Designing a minibinder against a bacterial UspA domain protein

A tyrosine just past the start of the target chain marks one edge of this binding site. The target is a bacterial UspA domain protein, and the site also takes in a helix and a strand near the far end of the chain. The binder is a 93-residue miniprotein. Every structure and every effect on binding described here comes from computer prediction, not from measurement.

Target sequence: MKVYREILVAIDCSPVDDFLVEQVSALALQLGATLHLLHVVHSHTLDQERFLRSETTRILDQYRQKLEAEGIGVRVVIRSGEPEQEILREIEERHYDLVAMAAHGHSLPERILFGSVSRTLRQNISIPLLLIKQDR

Starting binder sequence: EEESWTAKVKVTADDDDVDFEVEFTSDDDDEPPLTPDLLLLIRILIKLLIQSARRSGSGVVIIMQLPNGQYVIITAGPDDDGEGPSVTVRLEN

The two are predicted to dock like this:
């Protein structure tokens, strides 16, 4: 029986996503896992909300098309609200075996610095959380 | 952080394969509190990081937070020695 079949990937819709997606795609191929690409839109107006959702959909669909061409099952998930709260709600509403996201800041491996999202997830989830960073 | 585990990773690359051993050690010589499923995930991550470091020439860091609050920190450095990328694995509280 395979484990780690459903992986939630928190996407920033920024350039750091490319390295994150590269690493999780390789992981998904090894595990036979489905990747759920999640972005949380945070906006102040309904017009901004509509625009950001349209742009997010475009970006995530590009990743999905690339990953599906590699033989990886992909779902796109877009939520609105505060990132940490909506990621937790997604984890509560659907089963996931693993959560992955990009690591932020300049930290040594001996001194782990968590951003607000990763800190909140650390305190509230019961599945493994992967923080992935290209070391420069 | 009273208890931490260190793993030595010995990498052997053959044609298309990457083989490695992981040996966990601690100050008290206790066994690491890792389930078979977590060990499987860690082995896959080590393999992927070695492959990524060989392709890119830059380092990669993965920090895995476990449900029990511990961390597994996997670091693959660039292949500066010509003998393959350096890999370290740590388990911390």
């Amino acid at each position: 029986m395979k484990v780690y079949r459903e992986i939630l990937v928190a996407i920033d819709c920024s350039p750091v996503d490319d390295f994150l997606v590269e690493q999780v795609s390789a992981l998904a191929l090894q595990l036979g896992a489905t990747l759920h690409l999640l972005h949380v839109v945070h906006s102040h107006t309904l017009d901004q909300e509509r625009f950001l959702r349209s742009e997010t959909t475009r970006i995530l669909d590009q990743y999905r098309q690339k990953l599906e061409a590699e033989g990886i099952g992909v779902r796109v998930v877009i939520r609105s609200g505060e990132p940490e709260q909506e990621i937790l709600r997604e984890i509560e509403e659907r089963h996931y075996d693993l959560v992955a996201m990009a690591a932020h800041g300049h930290s040594l491996p001996e001194r782990i610095l968590f951003g607000s999202v990763s800190r909140t997830l650390r305190q509230n989830i019961s599945i493994p959380l992967l923080l992935i960073k290209q070391d420069r | 952080e009273e208890e931490s585990w260190t793993a030595k990773v010995k990498v052997t690359a053959d044609d298309d394969d990457v083989d490695f051993e992981v040996e966990f050690t601690s100050d008290d010589d206790d066994e690491p509190p890792l389930t078979p499923d977590l060990l499987l995930l860690i082995r896959i991550l080590i393999k992927l990081l070695i492959q990524s470091a060989r392709r890119s020439g830059s380092g990669v860091v993965i920090i895995m937070q476990l449900p029990n609050g511990q961390y597994v920190i996997i670091t693959a450095g660039p292949d500066d020695d010509g003998e393959g990328p350096s890999v370290t694995v740590r388990l911390e509280n």

In the starting model, the binder's first helix runs from target Y4 along the target helix bearing E22, Q23, A26, L27, Q30 and L31. The binder's third strand pairs, backbone to backbone, with target L129, L131 and K133. The binder loop leading into that strand meets target Q134 and D135.

All mutations are in the binder. Each trial starts from the best design so far, called the template, and is compared with it.

Is there any binding benefit from V61I?

Result: No predicted benefit, and no harm. Position 61, in the binder's third strand, makes a backbone hydrogen bond with target K133 and rests against D135. Isoleucine keeps both contacts, as suits another branched side chain that favors strands. The template stays as it is.

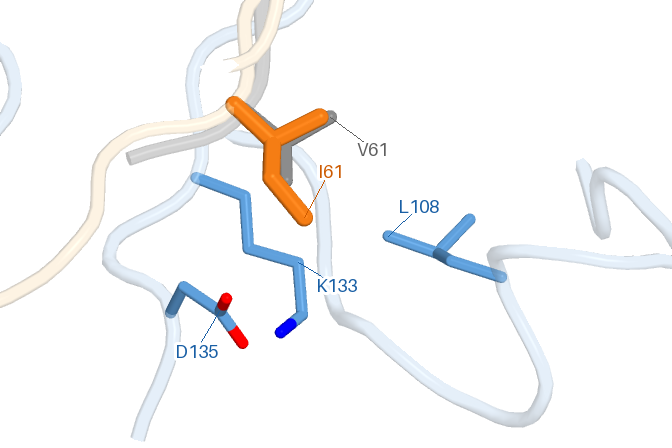
V61I near target L108, K133 and D135, with the old side chain gray, the new one orange and target residues blue. Only one of the repeated predictions is pictured each time, with dashes for its possible hydrogen bonds; only those that persist from model to model count as bonds in the text.

How do D37I, L38I, L45M and V61F together change affinity for the target?

Result: They probably lower it, going by the prediction. In the binder helix, I37 keeps its backbone bond to target Y4 but loses V3, and I38 stays peripheral. M45 touches target L27 but no longer L130. On the strand, F61 adds contacts with target S107, L108 and P109, while binder Q65 loses its bond to the backbone of target R122. The added contacts evidently do not rescue the set, though no one mutation can be blamed. It is dropped.

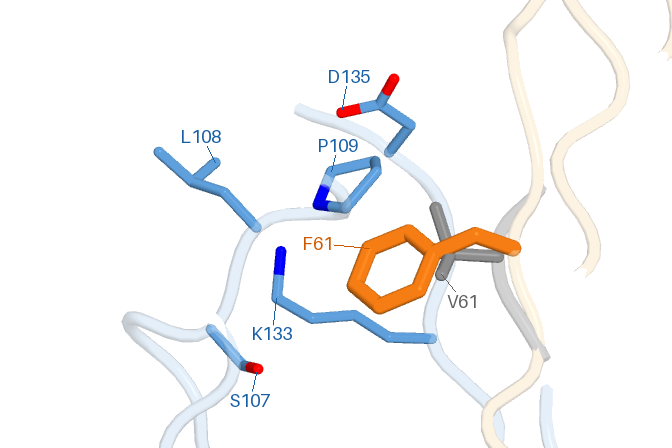
V61F with target S107, L108, P109, K133 and D135.

Are L49R, S58Y, V60L and Q65M likely to make the binder stickier toward the target?

Result: No, predicted binding is about unchanged. R49, in the binder helix, finds no lasting partner, and Y58 gives up the loop's hydrogen bond to target Q134. On the strand, L60 reaches target Q23 as well as F19. M65 trades a hydrogen bond to the backbone of target R122 for wider packing that includes F114 and L131. Gains and losses may cancel, and the template is unchanged.

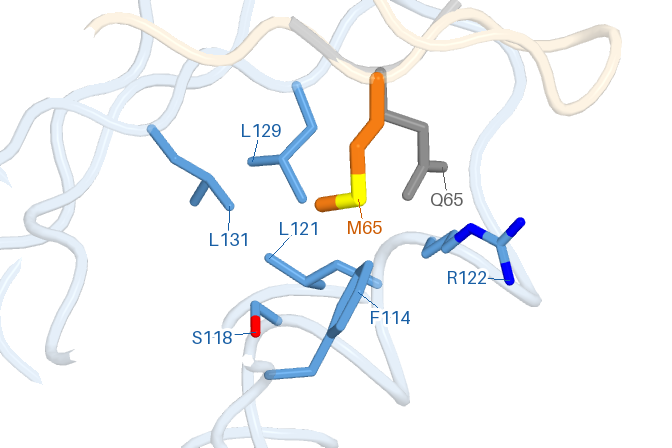
Q65M among target F114, S118, L121, R122, L129 and L131.

What is the impact of G59R on binding strength?

Result: Predicted binding strength increases. Glycine in this binder loop offers only a backbone hydrogen bond to target D135. Arginine keeps that bond, lies against D135 and forms a salt bridge with it, although binder V61 loses its own contact there. Pairing a positive side chain with the aspartate is the likely source of the gain. G59R enters the template.

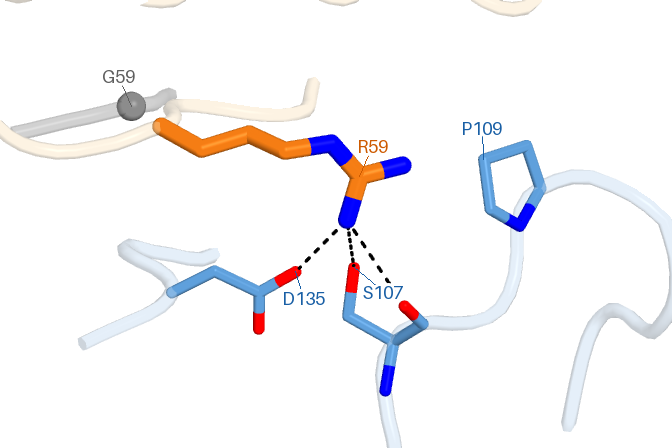
G59R beside target S107, P109 and D135.

In your view, is L41K a gain or a loss for binding?

Result: Seemingly a large loss in the model. L41, in the binder helix, nestles against target Y4 and L98. Lysine loses that packing, making only a backbone hydrogen bond to Y4, and the binder docks differently. A charged group is probably too costly to bury in this nonpolar spot. The template keeps leucine.

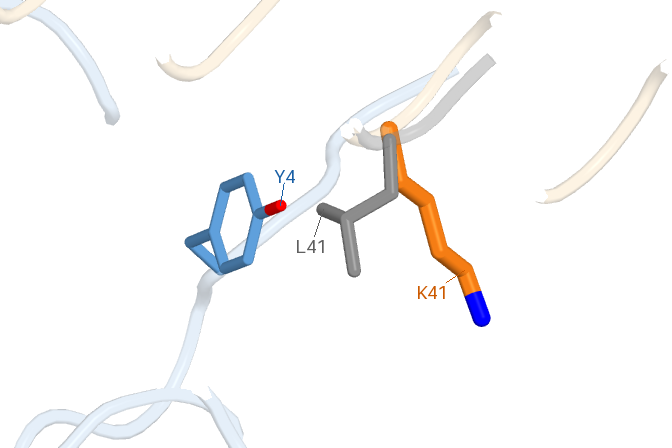
L41K near target Y4, with the old binder overlaid on the new placement.

Does K47R bring any binding benefit?

Result: Neither benefit nor harm is predicted. K47, in the binder helix, only grazes target Q30, and arginine makes no lasting contact. Exchanging one positive side chain for another at the rim appears to matter little, and lysine stays.

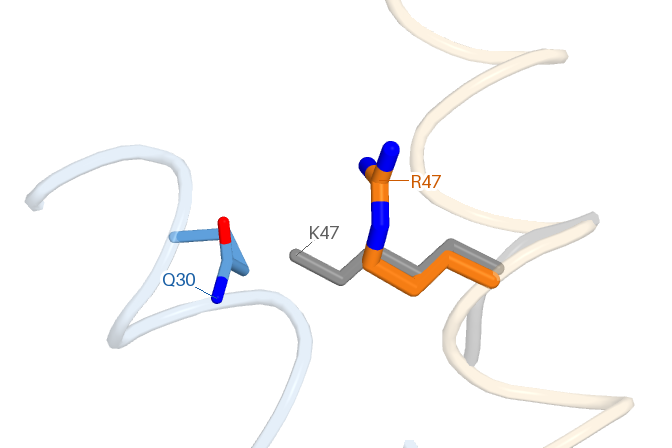
K47R near target Q30.

How does the set L38M, L49P, I62R and Q65R change affinity?

Result: Predicted affinity falls sharply. The model can no longer place the binder with confidence, so any explanation rests on the old contacts. L38 and L49 hardly touch the target, but proline at 49 could disrupt the binder helix. I62R puts a charge where the strand meets nonpolar target L130 and I132, and Q65R puts a positive charge beside target R122. Any of these could contribute, and the set is discarded.

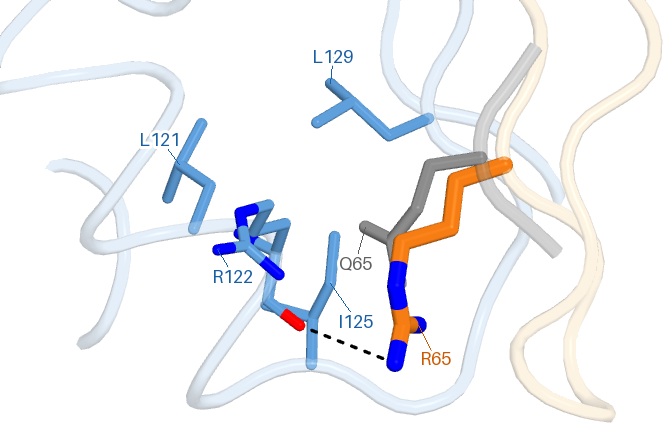
Q65R with target L121, R122, I125 and L129.

Is the binder likely to be stickier with L38V, L48I, S58R and Q70S?

Result: Yes, it is predicted to be stickier. In the loop, serine at 58 only leans on target Q134. Arginine hydrogen-bonds to Q134 and the backbone of D135, and lies against R136 despite their shared charge. In the helix, I48 keeps leucine's contacts with target A26 and L27, and V38 stays marginal. Position 70, in the fourth strand, remains off the interface.

Binder D37 also gains a hydrogen bond to target Y4, and binder L66 meets target P128. R58 is the most visible change, but its share of the gain is not isolated. All four mutations join G59R in the template.

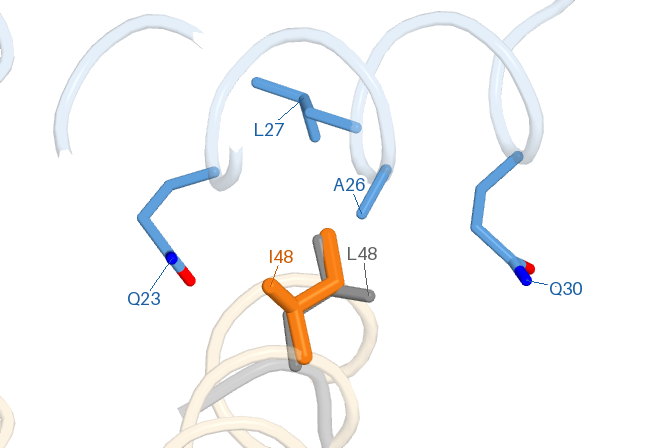
L48I against target Q23, A26, L27 and Q30.

What impact does S52A have on binding strength?

Result: Binding strength is essentially unaffected in the prediction. Serine in the binder helix hydrogen-bonds to target Q23, whereas alanine touches target F19. The hydrogen bond seems dispensable, or is offset by the new nonpolar contact. The template retains serine.

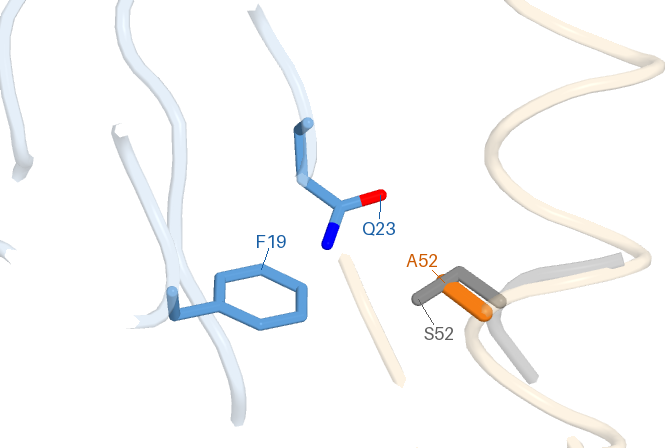
S52A with target F19 and Q23.

Would you call G69D a gain or a loss for binding?

Result: Seemingly neither; the model calls it a wash. Glycine, in the binder's fourth strand, has no stable contact, while aspartate forms a salt bridge with target R122. An exposed ion pair may barely repay the cost of shedding water, so a new salt bridge need not help. G69D is not kept.

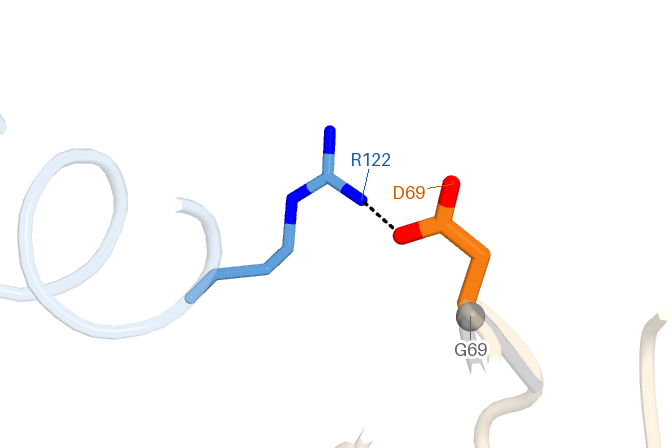
G69D beside target R122.

Is there any binding benefit from D37H, I48F, R58E and P67L?

Result: None. The set is predicted to be a major liability. In the helix, H37 and F48 actually touch more of the target, with F48 spreading to Q23 and Q30. But E58 loses the loop's contacts with target Q134, D135 and R136 and sits near the like-charged target E22. In the loop after the third strand, L67 keeps target S126 but loses I127 and P128.

Binder R55 also loses its salt bridge to target E22, and binder S52 its bond to target Q23. The charge reversal at 58 is a plausible cause, though it is not tested alone. The template stands.

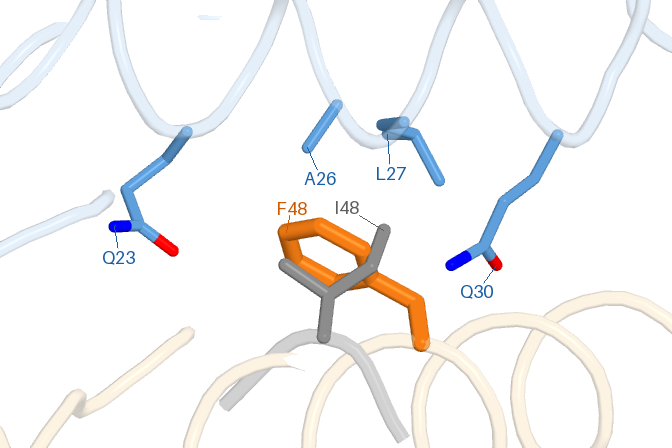
I48F against target Q23, A26, L27 and Q30.

How do I48E, V60N, I62V and I63L change affinity for the target?

Result: They probably leave predicted affinity unchanged. E48 gives up target L27, touches Q23 and A26, and comes near the negative E22. On the strand, N60 keeps target F19 and adds a hydrogen bond to Q134, while V62 still meets I132. L63 exchanges target L113 for I112 and F114 and keeps its backbone bond to L131. The preserved strand pairing may explain the tolerance, or the effects may offset each other. None is carried forward.

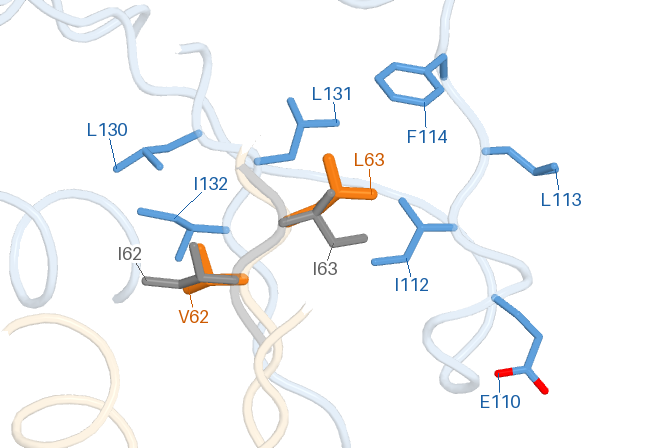
I63L and I62V with target E110, I112, L113, F114, L130, L131 and I132.

Is V61I likely to make the current template, with arginines at 58 and 59, stickier?

Result: No, modelled binding is again about the same. Either residue makes just the backbone hydrogen bond to target K133, which does not involve the side chain. Valine remains.

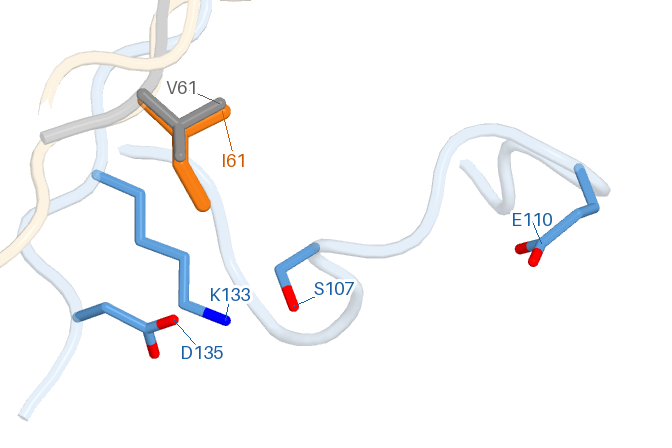
V61I near target S107, E110, K133 and D135.

What does L40E do to binding strength?

Result: Predicted binding strength is unaffected. Neither leucine nor glutamate at this position of the binder helix holds a contact with the target. That probably explains why a charge is tolerated here but not next door at 41. The template is unchanged.

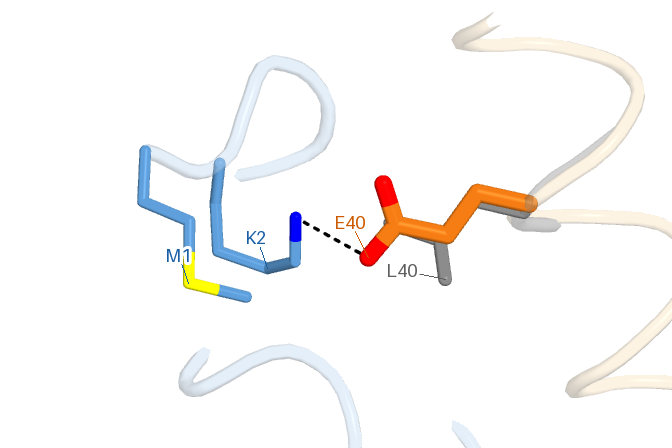
L40E near target M1 and K2.

Is Q65M on its own a gain or a loss, in your view?

Result: Seemingly a wash in the prediction. Methionine keeps the strand's backbone bond to target L129 and its contact with R122, and adds packing against L129 and L131. The contacts do not explain why this brings no gain. Glutamine stays.

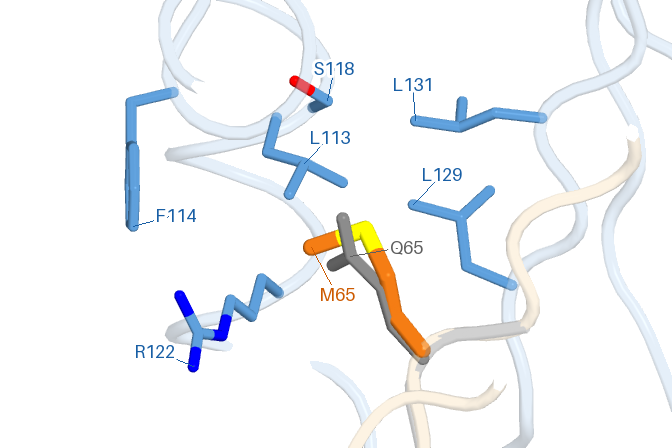
Q65M among target L113, F114, S118, R122, L129 and L131.

Do L40M, L41K, R58Q and V61E offer any binding benefit?

Result: None. Together they are a severe predicted liability, and the binder shifts on the target. M40 touches target M1, and K41 lies against V3 and Y4. Q58 touches target F19 and Q134 without arginine's hydrogen bonds, E61 loses the backbone bond to target K133, and binder R55 parts from target E22. L41K was very damaging alone in an earlier template, so it is a likely contributor, though the others may add to the loss. The set is rejected.

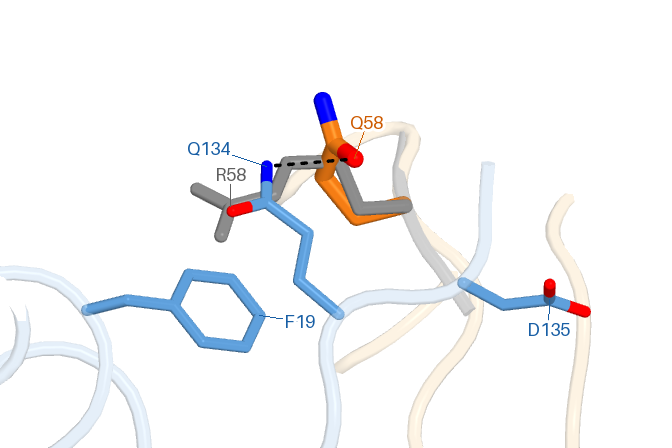
R58Q near target F19, Q134 and D135, with the old binder overlaid on the shifted placement.

How does I44M change affinity for the target?

Result: It probably leaves it unchanged, according to the model. Isoleucine in the binder helix contacts target Q30 and L31, and methionine keeps both while reaching L27. Either nonpolar side chain appears to cover this patch adequately, and isoleucine is retained.

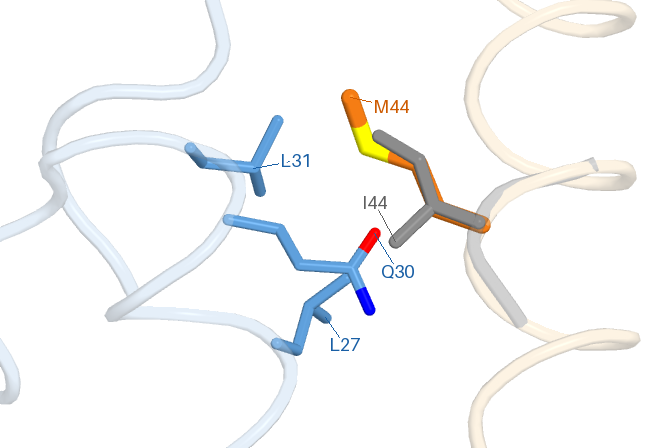
I44M against target L27, Q30 and L31.

The best design overall carries L38V, L48I, S58R, G59R and Q70S. It is predicted to bind better than the starting design, with a confidently modelled interface.

Final binder sequence: EEESWTAKVKVTADDDDVDFEVEFTSDDDDEPPLTPDVLLLIRILIKILIQSARRSGRRVVIIMQLPNGSYVIITAGPDDDGEGPSVTVRLEN

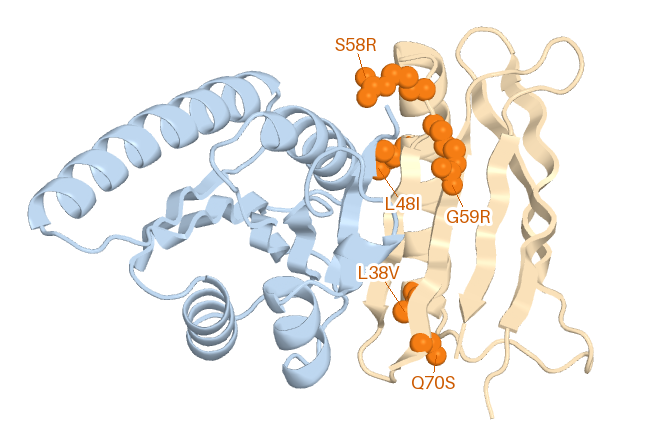
The whole final complex, with the target pale blue, the binder pale orange and side chains that differ from the start as orange spheres.

So what does this target want? The predictions favor a binder helix with a nonpolar face: leucine at 41 against target Y4, isoleucine or methionine at 44 against target L31, and leucine at 45 against target L27 and L130. They favor a binder strand whose backbone at 61, 63 and 65 pairs with target K133, L131 and L129, with nonpolar side chains at 62 through 64. In the binder loop they favor arginine at 59 opposite target D135, the only gain traced to a single mutation. Arginine at 58, reaching target Q134, has support only from combined changes.

The clearest thing to avoid is lysine at binder position 41. Proline within the helix, arginine at 62 or 65, glutamate at 58 or 61, and replacing P67 are also suspect, but appear only in combinations. Rim positions 40 and 47 tolerate the changes tried, and extra contacts at 44, 65 or 69 do not by themselves raise predicted affinity.